# Substitutions in a nanobody modelled against Vibrio YfiA

The target was YfiA, a ribosome hibernation protein from Vibrio. The site spanned parts of two helices, neighboring strands and several loops, and mixed hydrophobic side chains with charged ones.

Target sequence: MKLNITGKNIEITSAIRNHIESKFKKLEKWQTDIISCQTTFSEEPGKQMKFEAVIKVPKGQLIASAIHEDLYAAINEVEQKLERQLNKLQHKPDARRAEKPEVVEEE

Starting nanobody (VHH): QVQLVESGGGLVQAEGSLRLSCLVSGDTSSAIYMGWYRQAPGKQREFVARITAGGTIDYADSVRGRFTISKDNSKKTLYLQMGSLQPEDTAVYYCRLLGLYQYWGQGTQVTVSS

Here is the predicted structure of the unmutated complex.
Amino acid sequence: MKLNITGKNIEITSAIRNHIESKFKKLEKWQTDIISCQTTFSEEPGKQMKFEAVIKVPKGQLIASAIHEDLYAAINEVEQKLERQLNKLQHKPDARRAEKPEVVEEE
Amino acid sequence: QVQLVESGGGLVQAEGSLRLSCLVSGDTSSAIYMGWYRQAPGKQREFVARITAGGTIDYADSVRGRFTISKDNSKKTLYLQMGSLQPEDTAVYYCRLLGLYQYWGQGTQVTVSS
């Protein structure tokens, strides 16, 4: 997966790069659908850290962001949000499945 | 895990000088920068100075030209040399390390008498 990592007014370290790359390896499950992934982190007011990711896919793009006092937690939340969005792209949202599971069995 | 321990605070006369130290222990491999913050009574904690892993230094406008941040990697210590101290510099001074996590020391009191 093509993963770009940028710090806004903050120099990225190899340890932070390695952590983002390691966490985002979970997205390789959808690698054939992912064209590119751009990530950005910045310090926000109140000693908070913001992490944002934009994934380009054939039908458009997916965006997730999180703010936490720890960049570690922000990265984890964004990765989890992206997993949920990627899962949603592979599975039709279906009101019948959510309410009446007559067709929820994997057909 | 990272621990930060500040020292060097105290009571000093206006126009005087102090040197603060911050002893760092633990794994600092993710550190983006280290820095100093301060909190006066009844005020929010404010930025004073920082030094990045690459050596870039930034100061708050209120201390630029009077304070100098530095680090000694062999002693794992961050310093803040404070000169031309004024009563408005009175605060608790905190050492901060920012990386995948953020860490704060317990603080050291600096009191500048007029």
């Amino acid at each position: 997966m093509k993963l770009n990592i940028t710090g806004k007014n903050i120099e990225i370290t190899s340890a932070i790069r390695n952590h983002i790359e390691s966490k985002f390896k979970k997205l390789e499950k959808w690698q054939t659908d992912i064209i590119s992934c751009q990530t950005t982190f910045s310090e926000e007011p109140g000693k908070q850290m913001k992490f944002e990711a934009v994934i380009k896919v054939p039908k458009g793009q997916l965006i997730a962001s999180a703010i936490h006092e720890d960049l570690y937690a922000a990265i984890n939340e964004v990765e989890q949000k992206l997993e949920r969005q990627l899962n949603k792209l592979q599975h039709k949202p279906d009101a019948r499945r959510a309410e009446k599971p007559e067709v929820v069995e994997e057909e | 895990q990272v621990q930060l321990v500040e020292s060097g605070g105290g009571l000093v006369q206006a126009e005087g000088s102090l040197r603060l130290s911050c002893l760092v222990s633990g794994d600092t491999s993710s550190a983006i920068y280290m820095g100093w913050y301060r909190q006066a009574p009844g005020k929010q904690r404010e930025f004073v100075a920082r030094i990045t892993a690459g050596g870039t230094i930034d100061y708050a406008d209120s201390v630029r030209g009077r304070f100098t941040i530095s680090k000694d990697n062999s002693k794992k210590t961050l310093y803040l040399q404070m000169g031309s101290l004024q009563p408005e510099d009175t605060a608790v001074y905190y050492c901060r390390l920012l990386g995948l996590y953020q860490y704060w020391g317990q603080g050291t009191q600096v009191t500048v008498s007029s």

All structures and outcomes here were computed rather than measured, so real binding may differ. Residues are numbered sequentially along each chain, without an antibody numbering scheme. Every substitution was in the nanobody, and each variant was compared with the parent sequence, meaning the best design up to that point.

## 1. S30G + Q102E

Binder S30, in CDR1, only grazed target T13, A15 and I16. Binder Q102, in CDR3, hydrogen bonded to the backbone of target K47 and E69, packed on E69, and bonded through its own backbone to D70.

The calculation strongly disfavored the pair and gave no reliable complex. Glutamate would bring a negative charge toward two acidic target residues, while glycine could loosen CDR1, but this variant could not separate the two effects.

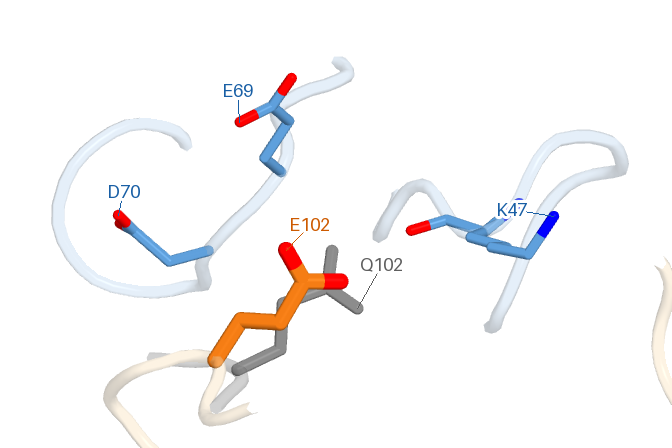
Q102E beside target K47, E69 and D70, with the old side chain in gray, the new one in orange and target residues in blue. Here and below, any dashes link polar atoms that lie close in one sampled model; the discussion ignores those that don't recur across predictions.

## 2. L100F

Binder L100, in CDR3, packed against target I16, H19 and Y72, and its backbone hydrogen bonded to that of L71 and Y72.

By the model, the phenylalanine variant was much less likely to bind, and its placement was uncertain. Both residues are hydrophobic, so shape was the probable problem: a broad, rigid ring may not fit between the helices while the backbone bonds stay in place.

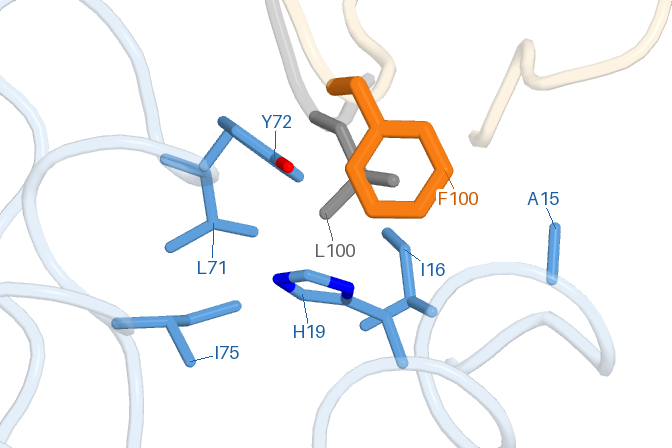
L100F among target I16, H19, L71 and Y72.

## 3. L98G

The CDR3 residue L98 rested against target M49. Replacing it with glycine was heavily disfavored by the calculation, which found no convincing pose. Glycine has no side chain to cover the methionine, and its flexibility may also have unsettled the loop leading to binder L100.

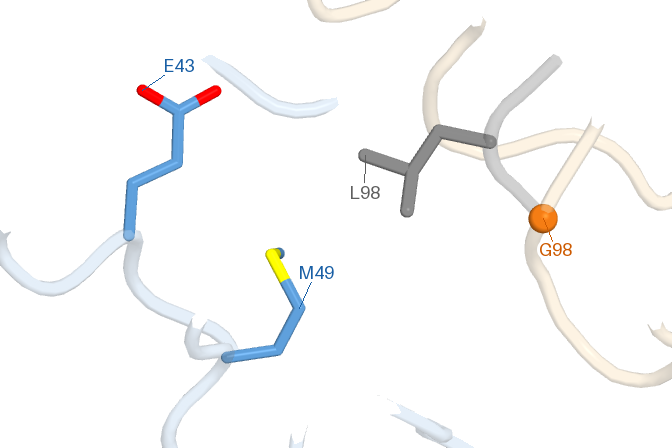
L98G near target E43 and M49.

## 4. S29R + L100Y

Binder S29, in CDR1, lay in light contact with target T13 and A15, while L100 sat among target I16, H19 and Y72.

This variant was far less likely to bind, by the model, and no dependable contacts emerged. Tyrosine could have met the same crowding suspected for phenylalanine, although the arginine may have contributed too.

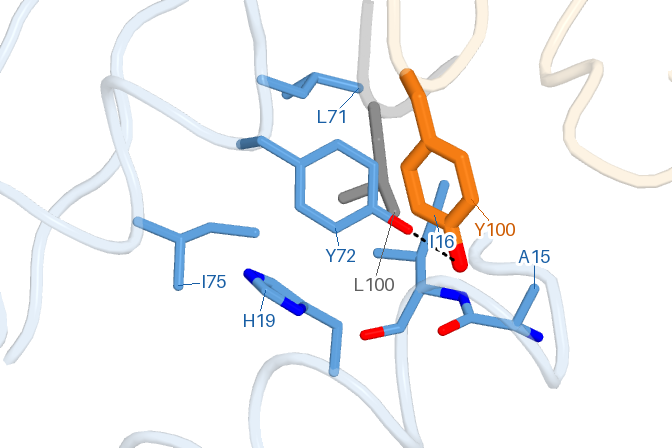
L100Y among target I16, H19, L71 and Y72.

## 5. R96N + Y101K

Both positions were in CDR3. Binder R96 formed a salt bridge with target E43 and packed on K47, and binder Y101 lay against target D70 and Y72.

The calculation disfavored the combination, though less severely than the preceding variants. N96 hydrogen bonded to target K47, as did binder Y33, Y37 and Q102, and K101 still packed on D70 and Y72. The extra hydrogen bonds apparently did not make up for losing the salt bridge, the aromatic ring, or both.

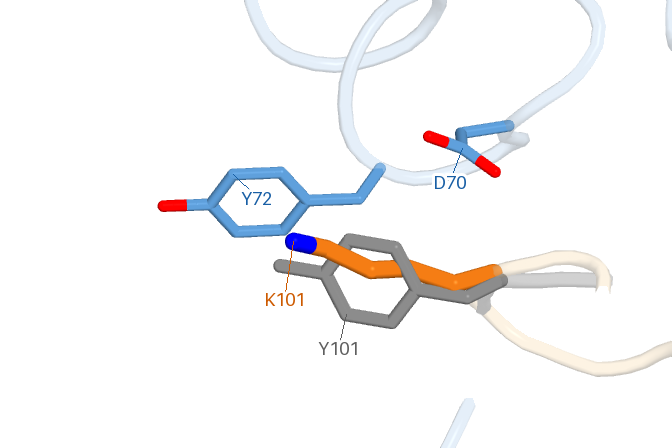
Y101K beside target D70 and Y72.

## 6. Q102E

Here the substitution at binder Q102 stood alone, changing the amide that reached the backbone of target K47 and E69.

It was strongly disfavored by the calculation, with no trustworthy pose, so it was enough to cause a setback without S30G. Glutamine can donate hydrogen bonds to backbone carbonyls, whereas charged glutamate can only accept them. Repulsion from target E69 and D70 probably added to the cost.

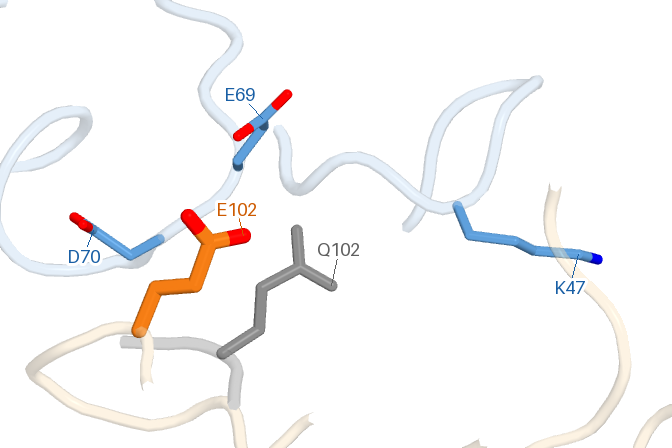
Q102E next to target K47, E69 and D70.

## 7. Y101N

Binder Y101 packed on target D70 and Y72. With asparagine in its place, the model judged binding much less likely and could not position the nanobody with confidence. A short polar side chain presumably offered too little surface to the target's tyrosine.

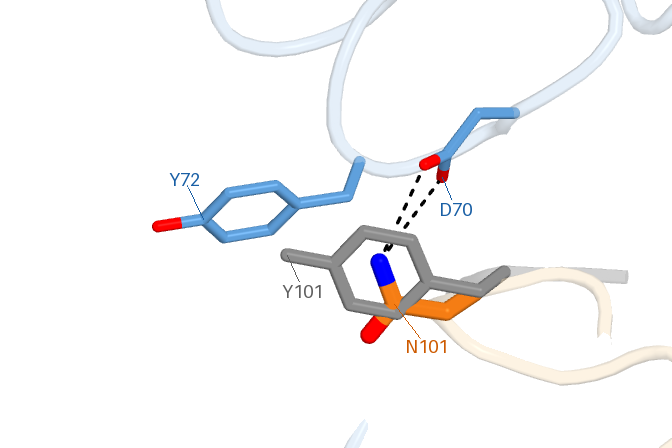
Y101N beside target D70 and Y72.

## 8. T56R + L100Y

Binder T56, in CDR2, just brushed target E11, while L100 made its close contacts with target I16, H19 and Y72.

The pair was sharply disfavored by the calculation and yielded no credible complex. An aromatic ring at position 100 was again a plausible cause, given L100F, but the arginine's own effect could not be read from this result.

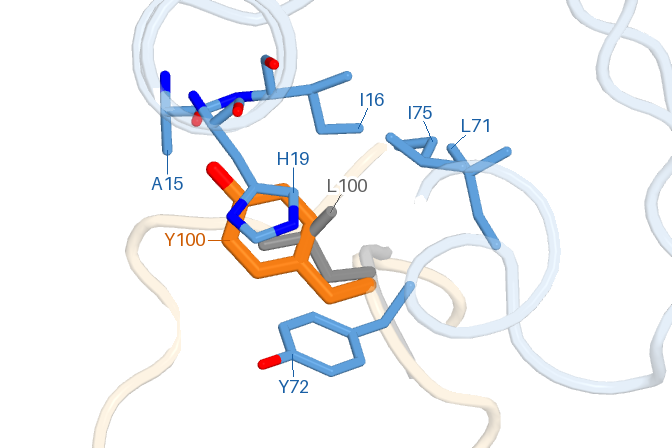
L100Y near target I16, H19, L71 and Y72, with the variant laid onto the parent's pose.

## 9. Y101M

Methionine replaced the binder tyrosine that lay against target D70 and Y72. The variant came out far less likely to bind, by the model.

M101 kept the contact with D70 but lost the one with Y72. Hydrophobic character alone therefore seemed insufficient. Reaching Y72 may be what mattered, since both the original tyrosine and the lysine in variant 5 did so.

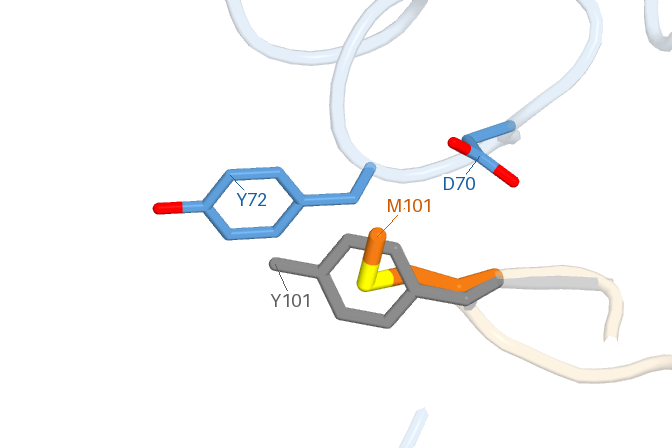
Y101M beside target D70 and Y72.

## 10. S30V

Binder S30 made only glancing contact with target T13, A15 and I16. Valine there was strongly disfavored by the calculation, and no pose could be trusted.

Such slight contacts do not explain so large an effect. A branched side chain may have crowded the start of the target helix or altered the shape of CDR1.

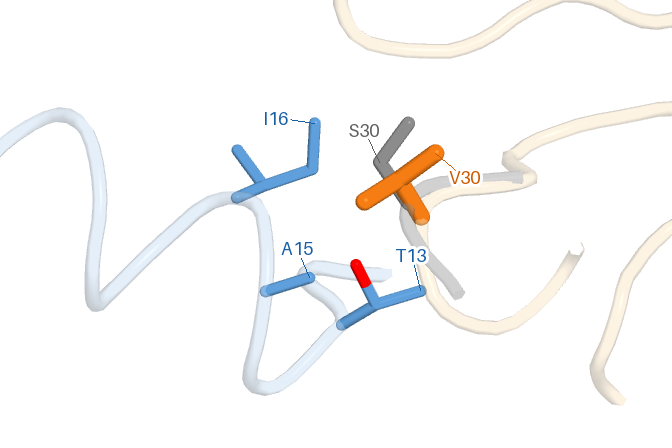
S30V near target T13, A15 and I16.

## 11. S30D

The same binder serine, at the edge of target T13, A15 and I16, became aspartate. By the model, binding was much less likely, again without a settled pose.

Since a hydrophobic and an acidic replacement both fared badly, serine's small size or its influence on the loop may have mattered more than its contacts.

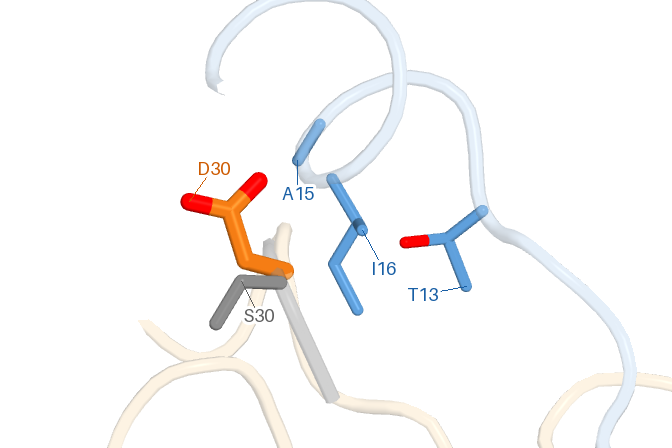
S30D near target T13, A15 and I16, with the variant laid onto the parent's pose.

## 12. L98D

Binder L98, which covered target M49, was changed to aspartate. The calculation disfavored this by a wide margin and produced no reliable arrangement.

Like glycine, aspartate gave up the hydrophobic surface facing the methionine, which could explain both results. It would also have put a negative charge near target E43.

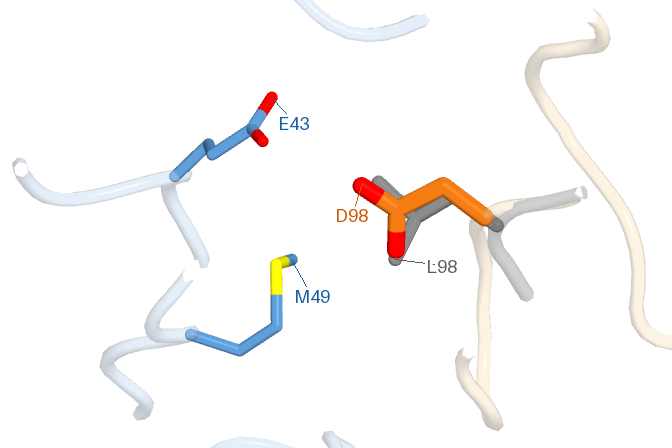
L98D near target E43 and M49, with the variant laid onto the parent's pose.

## 13. I32L

Binder I32, in CDR1, packed into a hydrophobic patch formed by target I10, I16 and F41. The leucine variant was more likely to bind, by the model, and became the parent sequence.

L32 touched the same three residues, but its surroundings shifted. Binder Y33 now packed on target E43, and binder R50 hydrogen bonded to the backbone of target N9, while the backbone bond from binder G54 to target E11 disappeared. Leucine branches one carbon farther from the backbone than isoleucine, which may have let the nanobody settle more comfortably on the patch.

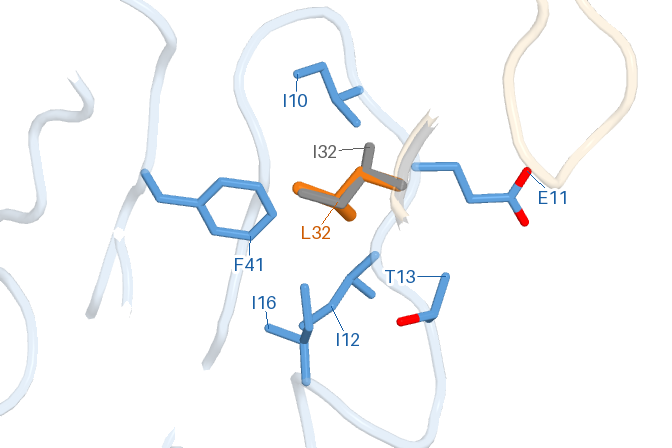
I32L among target I10, I16 and F41.

## 14. S29F + L100F

In the new parent, binder S29 still only skimmed target T13 and A15, and L100 still packed on target I16, H19 and Y72.

The two phenylalanines were heavily disfavored by the calculation, leaving the pose unresolved. L100F had already been costly alone, so the result said little about position 29.

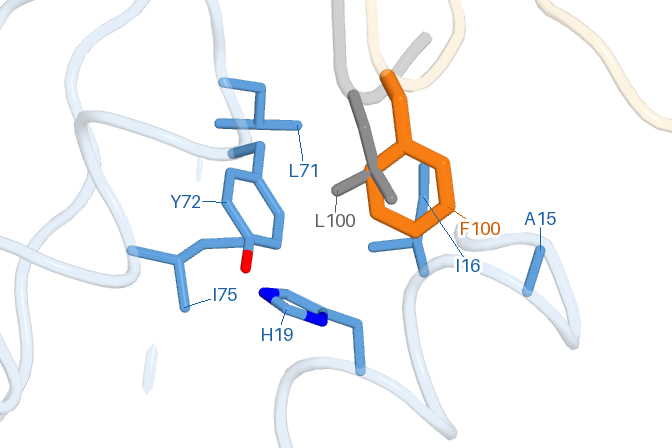
L100F among target I16, H19, L71 and Y72.

## 15. T56R + R96F

Binder T56 had no persistent target contact in this parent. Binder R96 held its salt bridge to target E43 and packed on K47.

The calculation favored this variant, and it became the parent sequence, carrying I32L with it. R56 hydrogen bonded to the backbone of target N9, and F96 packed on K47, whose long carbon chain can suit an aromatic face. Binder R50 now formed the salt bridge with target E43, while binder L98 gained packing on E43 and Q102 on K47.

The acid thus kept a positive partner, and removing R96 may have eased repulsion from the target lysine. Neither substitution was tried alone, so the credit belonged to the pair.

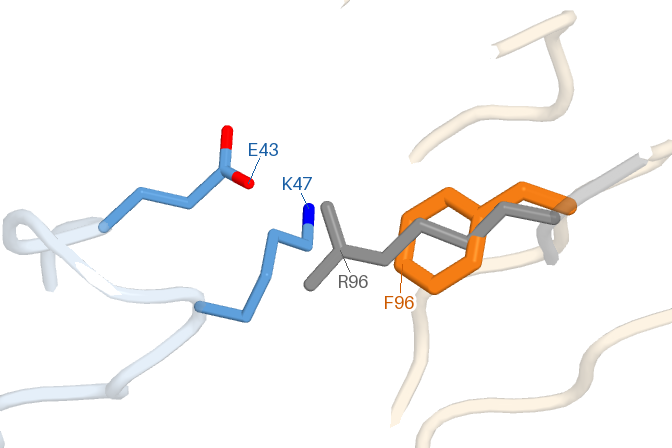
R96F beside target E43 and K47.

## 16. L32S + Y101R

Binder L32 filled the patch of target I10, I16 and F41, and Y101 lay on target D70 and Y72.

By the model, the variant was far less likely to bind, with no well-defined complex. Serine would leave the hydrophobic patch poorly covered, and arginine, despite the nearby aspartate, may not have reproduced the tyrosine's fit. Either could have been responsible.

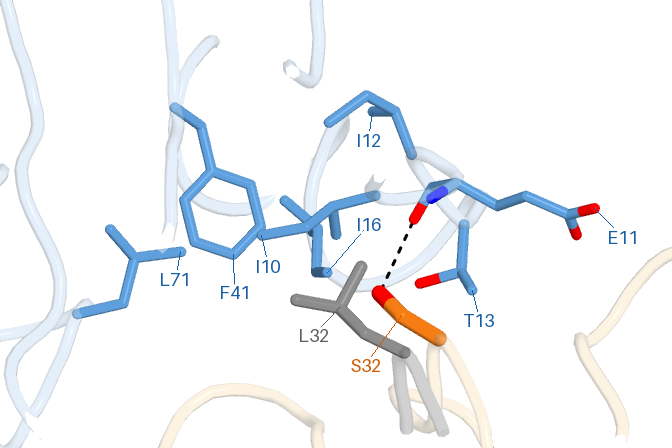
L32S among target I10, I16 and F41.

## 17. L32A + F96Y

Binder L32 packed on target I10, I16 and F41, and F96 on target K47. Together, the substitutions were strongly disfavored by the calculation.

A32 only grazed target I10, E11, T13 and I16, and Y96 lost K47 and scarcely reached E43. Binder Y33 also lost its packing on target I10. Hydrogen bonds appeared from binder S30 to target T13 and from binder T52 and G54 to target E11, but they apparently could not replace the packing lost at both positions.

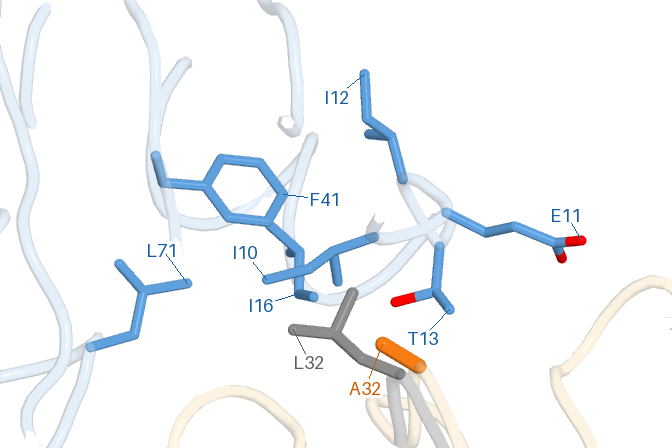
L32A among target I10, E11, T13, I16 and F41.

## 18. Y33K

Binder Y33, in CDR1, packed on target I10 and E43 and hydrogen bonded to E43 and K47. Lysine made binding much less likely, by the model, and no firm pose emerged.

Although lysine could in principle pair with E43, it lacks the ring and the hydroxyl that served those three target residues, and K47 may have repelled it.

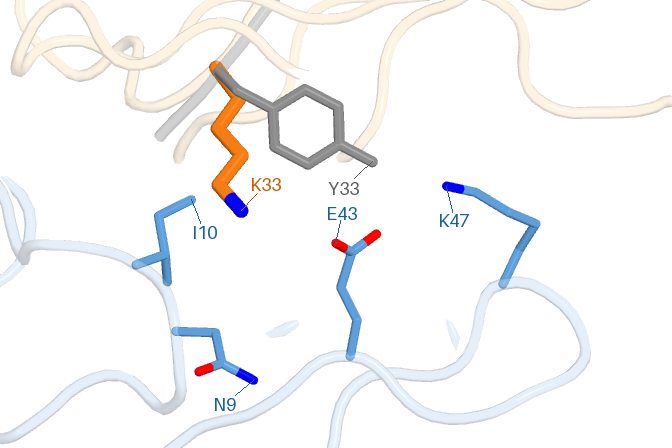
Y33K near target N9, I10, E43 and K47, with the variant laid onto the parent's pose.

## The resulting design and what the target wants

The best design was variant 15, carrying I32L + T56R + R96F. By the model, it was far more likely to bind than the starting nanobody, and its interface was predicted with confidence.

Final sequence: QVQLVESGGGLVQAEGSLRLSCLVSGDTSSALYMGWYRQAPGKQREFVARITAGGRIDYADSVRGRFTISKDNSKKTLYLQMGSLQPEDTAVYYCFLLGLYQYWGQGTQVTVSS

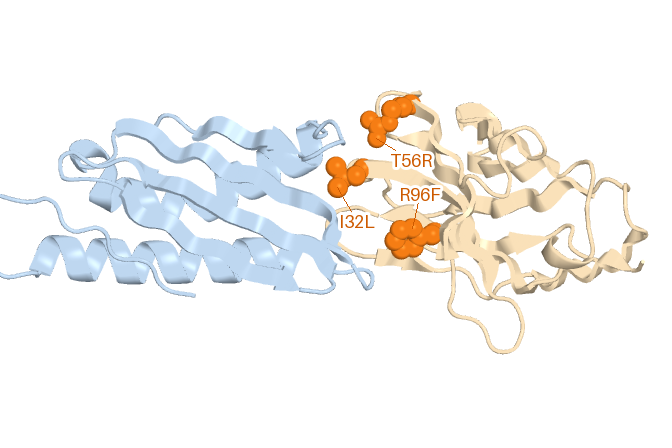
The final complex, with the target in pale blue, the binder in pale orange and the side chains that differ from the start as orange spheres.

The predictions favored well-fitted leucines at three binder positions: 32 against target I10, I16 and F41, 98 against target M49, and 100 among target I16, H19 and Y72, where its backbone also bonded to L71 and Y72. They favored tyrosine at binder 33 and 101, serine at 30, and a neutral, hydrogen-bond-donating glutamine at 102.

Around the target's charges, the preferred arrangement had binder R50 pairing with E43 and the binder aromatics Y37, F96 and W104 packing on K47. Binder R56 reached the backbone of target N9, though its benefit was seen only together with F96.

The calculations argued against aromatic rings at binder 100, acids at 98 or 102, and larger side chains at 30. Variants that stripped the hydrophobic side chain from 32 or 98, or the ring from 33 or 101, were also disfavored, and extra hydrogen bonds elsewhere were not predicted to make up for lost packing.